# Nanobody edits against a four helix bundle protein

The target was a four helix bundle protein from Pseudomonadota.

Target sequence: MESYRSLLVWQKAVDFAVLIYQLTAAFPKHEVYGIVSQMQRAVVSIPSNIAEGKERQSDRDFARFLAIALGSLAELETQLLIAQRLGYLDEFDWQEATAQADEIGKMLRSLHKKLNNSN

Starting nanobody, with each chain numbered sequentially: QVQLVESGGGLVQPGGSLRLSCAASGFTPSTIGLYKMGWFRQAPGQGLEAVAAINLRTGSAYYADSVKGRFTISRDNSKNTLYLQMNSLRAEDTAVYYCAAKKRGSSPDLFAQDYWGQGTLVTVSS

Modelled complex:
């Protein structure tokens, strides 16, 4: 069994990254090197740090990488709000993206707490 | 190629329930995850209103405030069918209901759907 690939939060974070790529594809072309680039970088960082942290051999290192993933998620949530206020997202796309971000955030915080409690 | 066919509309009393179905065809397995599907409605003399949407891959559902707690959108991927369960129906729910599909992120305009069904009439009256 692949260690990080079996984590539900990693699977959902990969799916979330695909969603963000789909949503940003229709943003105005002048944003390609602006908010589009920043959102795509932030969202890819989430599953990447989950995977890297899981491959580290200690709970302390894993928790540290989960904290980095949480930081990237907060950055992305800020960028989603900006995109919504700029009118780049329809109402249901906005609701879908924020619901997935919230779900992943809850899972990351729960896992992070579990790793600290097991020490 | 993509076709959406609604069914299940009819006459129902206030407080009653009705379930709409939307049979979807023409999606390939490789493309269906790019779409969200939803229900829209148009009451007599009114503009088009978004009712609910669902992510076909994840099953996550989203609702207009006017129907939250009363309507439930769901899907059966094995049958490519979308459902709208409408409970506690009110006279203001009387409308033609349309099934629609939109590729995510294709436009910020919620009503710029890629595919529409023909509509099914729901009448809530004594």
């Amino acid at each position: 069994m692949e260690s990080y690939r079996s984590l539900l939060v990693w699977q959902k974070a990969v799916d979330f990254a695909v969603l963000i790529y789909q949503l940003t594809a229709a943003f105005p072309k002048h944003e390609v090197y602006g908010i589009v680039s920043q959102m795509q970088r932030a969202v890819v960082s989430i599953p990447s740090n989950i995977a890297e942290g899981k491959e580290r051999q200690s709970d302390r290192d894993f928790a540290r990488f989960l904290a980095i993933a949480l930081g990237s998620l907060a950055e992305l949530e800020t960028q989603l709000l900006i995109a919504q206020r700029l009118g780049y997202l329809d109402e249901f796309d906005w609701q879908e993206a924020t619901a997935q971000a919230d779900e992943i955030g809850k899972m990351l915080r729960s896992l992070h707490k579990k790793l600290n409690n097991s020490n | 190629q993509v076709q959406l066919v609604e069914s299940g509309g009819g006459l129902v009393q206030p407080g009653g329930s009705l379930r709409l179905s939307c049979a979807a065809s023409g999606f390939t397995p490789s493309t269906i995850g790019l779409y969200k599907m939803g229900w829209f409605r148009q009451a007599p003399g009114q503009g088009l209103e978004a009712v609910a949407a669902i992510n076909l891959r994840t099953g996550s559902a989203y609702y207009a405030d006017s129907v939250k707690g009363r309507f439930t959108i769901s899907r059966d991927n094995s049958k490519n069918t979308l459902y709208l369960q409408m409970n506690s129906l009110r006279a203001e729910d009387t409308a033609v209901y349309y099934c629609a599909a939109k590729k995510r992120g294709s436009s910020p305009d919620l009503f710029a759907q890629d595919y529409w069904g023909q509509g099914t009439l729901v009448t809530v009256s004594s």

All structures and binding changes were computed rather than measured, with outcomes reflecting how a structure prediction model scored each variant's interface.

Step 1. R57G/Y62I/S106D/P108E weakened predicted binding relative to the starting design. Binder R57 had formed a salt bridge with target D15, Y62 had rested against target F92, Q95 and E96, and P108 against target Y88. The model could not place the variant reliably, but adding acids near an already acidic surface may have hurt.

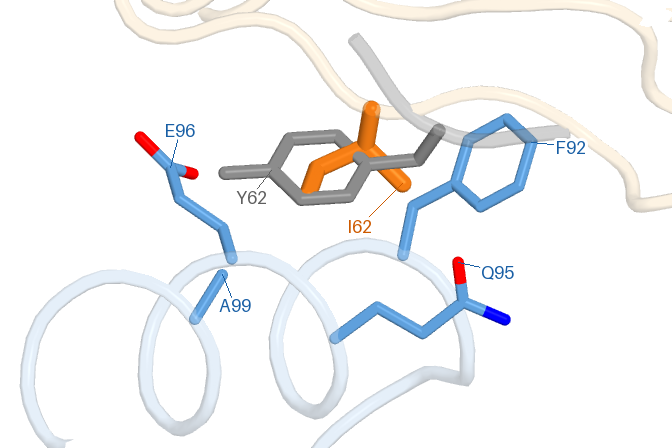
Y62I beside target F92, Q95 and E96, with the old side chain gray, the new one orange and target residues blue. In every panel, a dashed line is a polar contact in that particular model; the text goes by what most predictions agree on, which may be fewer bonds.

Step 2. K36Y/Y62K/K102Y/L110V was inferior by the score. Binder K36 had paired with target D90 and D93, and K102 with target D90. Neutral tyrosines cannot form those salt bridges, a plausible cost, although four edits and an uncertain pose left the cause open.

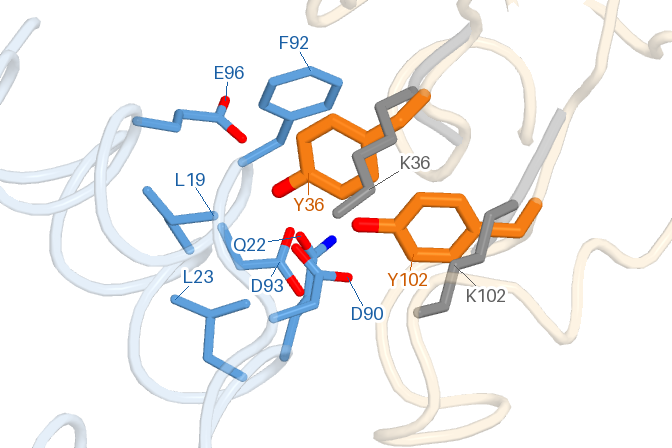
K36Y/K102Y laid onto the earlier pose, near target D90, F92 and D93.

Step 3. R104M/S106L left predicted binding about the same and was not kept. Binder R104 had lain against target L19 and L23, with a hydrogen bond to target Q22 and a salt bridge to target E96. Methionine only grazed these residues, while position 106 stayed peripheral. New contacts from binder T58 and S60 to target E96 may have compensated.

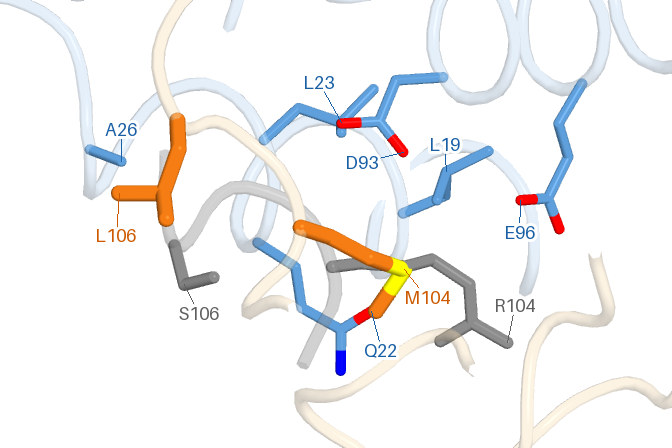
R104M/S106L with target L19, Q22, L23, A26 and E96.

Step 4. Y62L/K102N/R104Q/L110N made the nanobody less likely to bind, by the model. No dependable pose emerged. The edits removed the charges that had paired with target D90 and E96 and changed two side chains touching target F92, so both attraction and packing may have suffered.

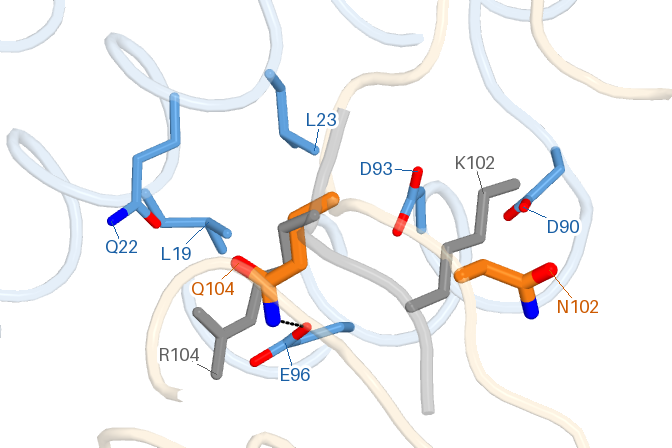
K102N/R104Q with target Q22, D90, D93 and E96.

Step 5. T58Y/Y62N/G105M/S107H was predicted to destabilize the complex. The binder lost its ring against target F92 and gained a side chain at G105, whose backbone had hydrogen-bonded to target D93. Lost packing or crowding was possible, but the placement was too uncertain to tell.

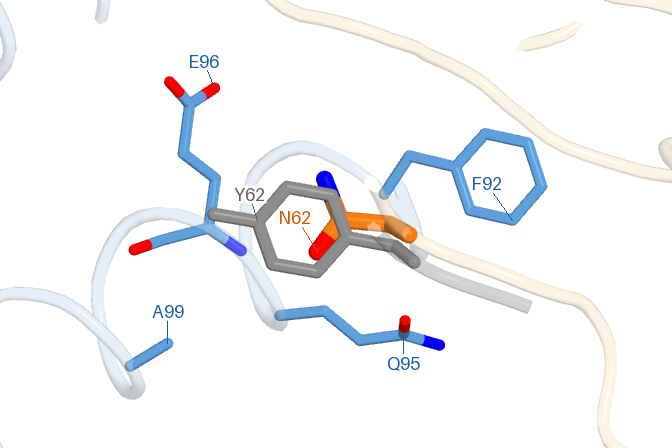
Y62N beside target F92, Q95 and E96.

Step 6. With T58S/Y62R/K102R/G105K, predicted binding was weaker. Added positive charge was evidently not enough, even facing an acidic patch. As in step 5, the glycine next to target D93 was replaced, but without a trustworthy pose or separate tests no single edit could be blamed.

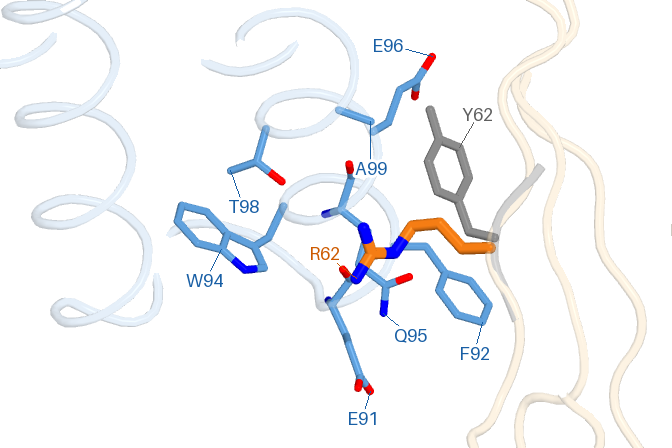
Y62R laid onto the earlier pose, near target F92, Q95 and E96.

Step 7. R104Y strengthened predicted binding and became the best design so far. Tyrosine preserved the packing against target L19 and L23, extended it to target Q22 and E96, and replaced the salt bridge to E96 with a hydrogen bond. A broad ring with a polar tip probably suited this partly hydrophobic patch better than flexible arginine or methionine.

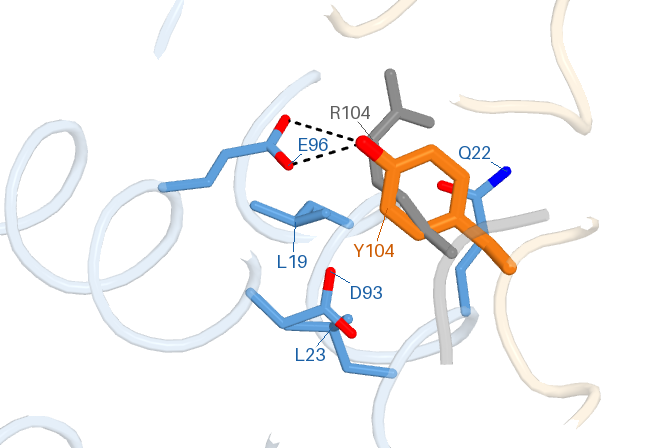
R104Y among target L19, Q22, L23 and E96.

Step 8. K36H scored as inferior to the best design so far. Histidine leaned on target F92 but gave up the salt bridges to target D90 and D93, and binder Y104 lost its hydrogen bond to target E96. Being shorter and mostly uncharged, histidine was probably a poor partner for the two aspartates.

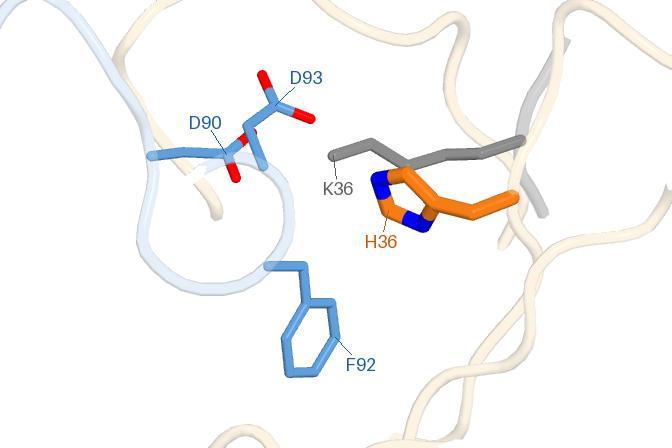
K36H beside target D90, F92 and D93.

Step 9. L34G/K36N/Y104Q/S106T lowered the modelled likelihood of binding. Binder N36 offered a hydrogen bond to target D93 in place of the salt bridges. Q104 still bonded to target E96, but its packing shrank to target L23. Either loss could have mattered, whereas binder positions 34 and 106 had made only glancing contact.

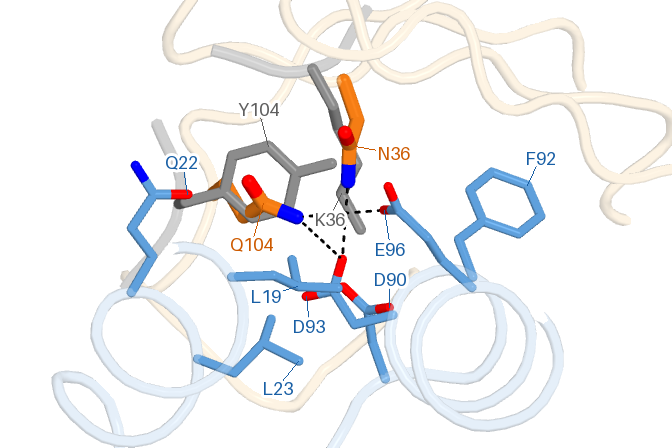
K36N/Y104Q with target L23, D90, D93 and E96.

Step 10. N55D made predicted binding far weaker. Binder N55 had hydrogen-bonded to target E96, and the variant had no reliable pose. Aspartate is nearly the same size but replaces a hydrogen bond donor with a negative charge, so repulsion from that glutamate was the likely cause.

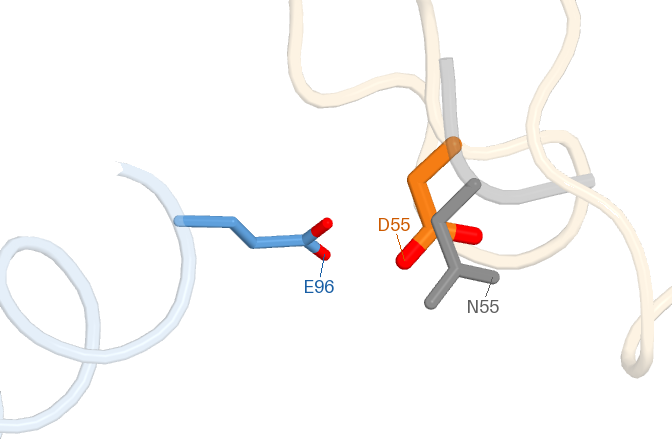
N55D beside target E96.

Step 11. K36N/L110Y was predicted to destabilize the complex severely. The model could not settle on a placement. The binder lost the charge that had bridged target D90 and D93, while a bulkier ring replaced the leucine against target D90 and F92. The two changes may have compounded each other.

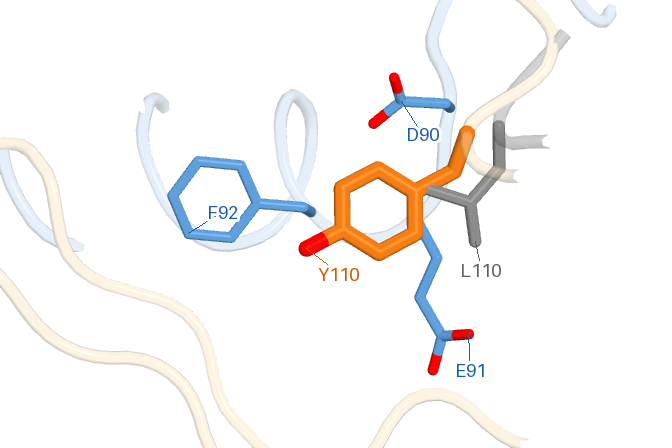
L110Y near target D90, E91 and F92.

Step 12. G33S/L110H was inferior by the score. Binder S33 made a backbone hydrogen bond to target Q22, and H110 bonded to the backbone of target E91. However, leucine's packing against target F92 disappeared, and the new polar contacts may not have repaid that hydrophobic loss.

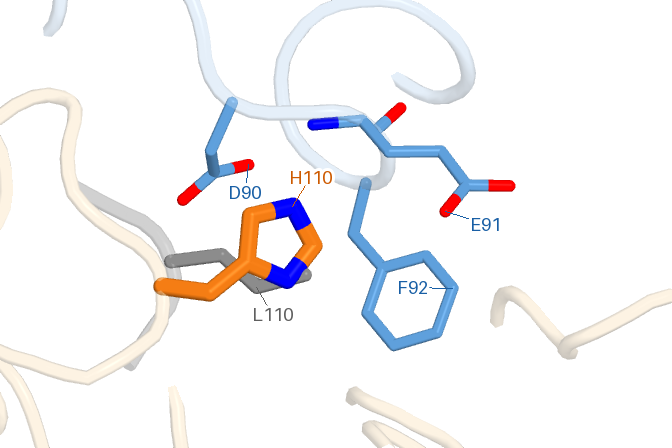
L110H near target D90, E91 and F92.

Step 13. K102N/L110Y gave weaker predicted binding. Binder Y110 lay against target D90, E91 and F92 and bonded to the F92 backbone, but N102 had no stable contact to replace the salt bridge to target D90. The missing charge was a plausible cause, though tyrosine was never tested alone at 110.

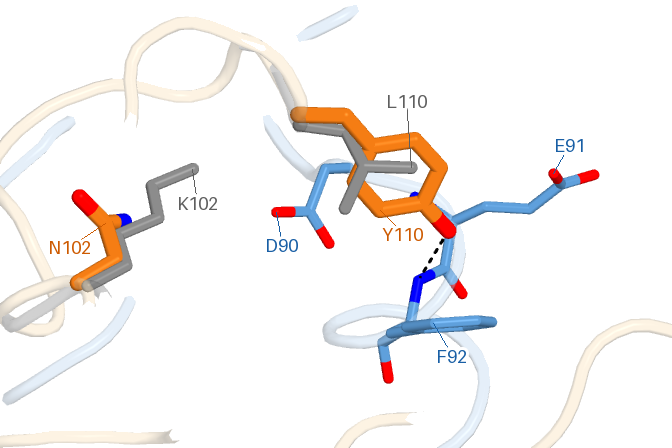
K102N/L110Y with target D90, E91 and F92.

Step 14. K36R/P108W scored level with the best design so far and was not kept. Binder R36 maintained the salt bridges to target D90 and D93, while W108 spread across target A26, F27, P28, G87 and Y88. The contacts did not explain why this wider footprint brought no gain.

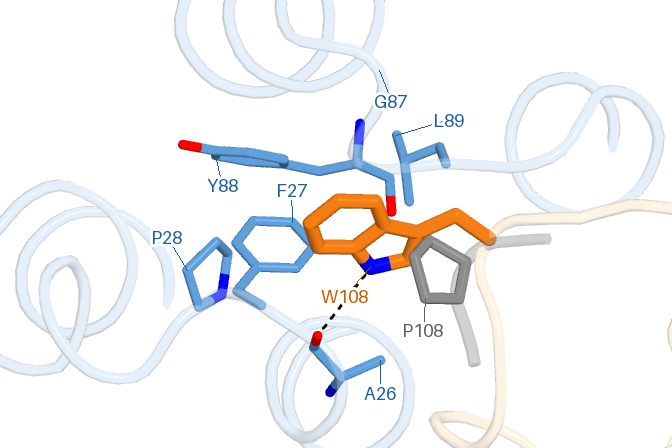
P108W with target A26, F27, P28, G87 and Y88.

Step 15. G33F/Y62R was predicted to stabilize the complex and was carried forward with R104Y. Binder R62 retained tyrosine's packing against target F92, Q95 and E96 and added a salt bridge to E96. F33 only brushed target Q22, so arginine seemed the likelier contributor, though it was not isolated. Y62R had also appeared in step 6, where its companion edits may have masked a benefit.

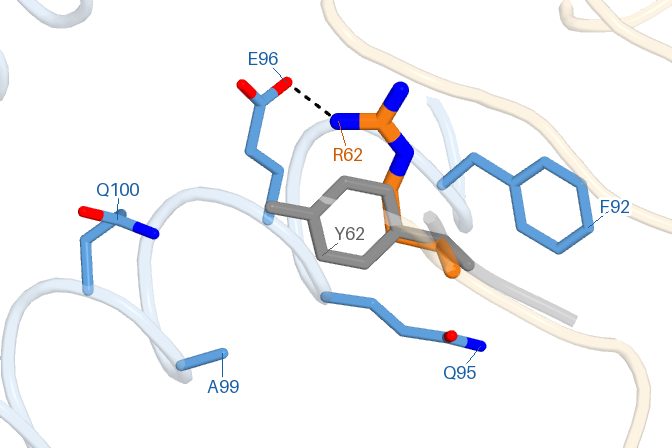
Y62R beside target F92, Q95 and E96.

Step 16. K36R/A53V/R57L/P108R made predicted binding far stronger, and all four edits were kept. The pose shifted. Binder R108 hydrogen-bonded to the backbone of target R85 and G87, and F33 settled against target Y21 and Q22. R36 held the salt bridges to target D90 and D93, and V53 stayed on target F92. The binder gave up contacts too, including R57's bridge to target D15 and N55's bond to target E96. The gain may have come from the new fit as a whole.

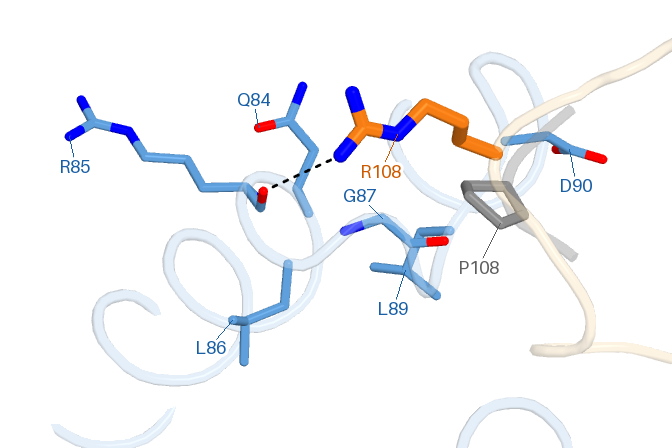
P108R near target R85, L86 and G87, with the old binder laid onto the new pose.

Step 17. F33G/R108P left the nanobody less likely to bind, by the model. Binder G33 retained the backbone bond to target Q22 but not the packing against target Y21 and Q22. P108 still touched target G87 but lost the hydrogen bonds, which proline cannot donate. At least one of the replaced residues therefore appeared useful.

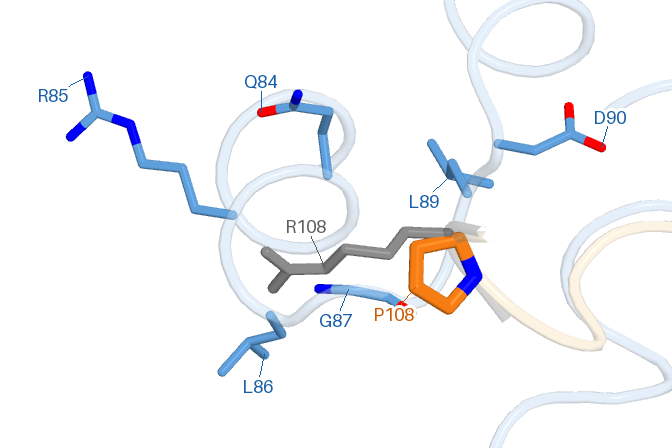
R108P near target R85, L86 and G87.

Step 18. F33G/R62Y/S106T/R108P was far inferior by the score. Beyond the losses at binder positions 33 and 108, target E96 lost its salt bridge from binder R62 and its hydrogen bond from S60, though it regained one from N55. Since position 106 hardly met the target, the steeper fall than in step 17 pointed to R62Y without proving it.

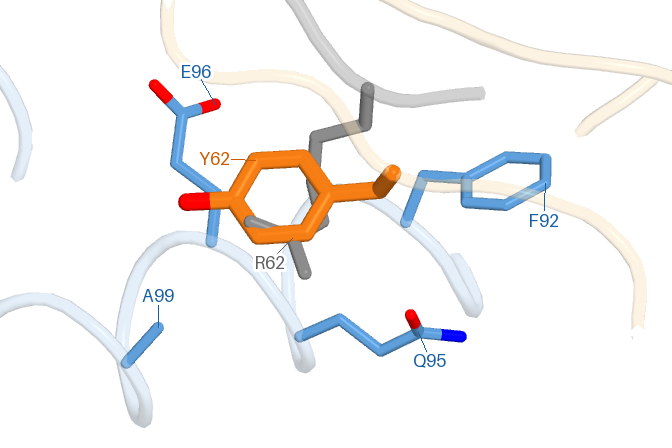
R62Y beside target F92, Q95 and E96.

The best design overall came from step 16 and carried G33F/K36R/A53V/R57L/Y62R/R104Y/P108R. Its predicted binding was far stronger than the starting design's, and its interface was modelled with confidence.

Final sequence: QVQLVESGGGLVQPGGSLRLSCAASGFTPSTIFLYRMGWFRQAPGQGLEAVAVINLLTGSARYADSVKGRFTISRDNSKNTLYLQMNSLRAEDTAVYYCAAKKYGSSRDLFAQDYWGQGTLVTVSS

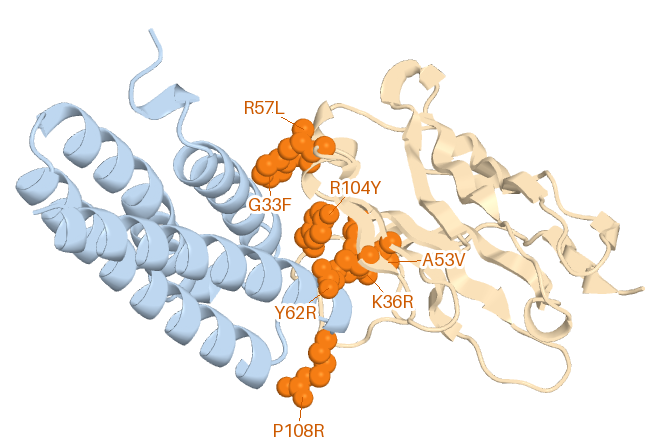
The final complex, with the target pale blue, the binder pale orange and side chains that differ from the start as orange spheres.

The predictions favored a binder that met target D90, D93 and E96 with well-placed positive charges: lysine or arginine at binder position 36, lysine at 102 and arginine at 62. They also favored aliphatic cover for target F92, supplied by binder A50, V53 and L110, and tyrosine at 104 against target Q22 and L23, the only gain traced to a single edit. Phenylalanine at 33 against target Y21 and Q22 and arginine at 108 along the backbone of target R85 and G87 were supported as a pair.

The clearest things to avoid, by the model, were an acid at binder position 55 and loss of the positive charge at 36. Variants that replaced binder K102, G105 or L110 also scored lower, although always alongside other edits. Extra contacts or extra positive charge did not by themselves ensure stronger predicted binding.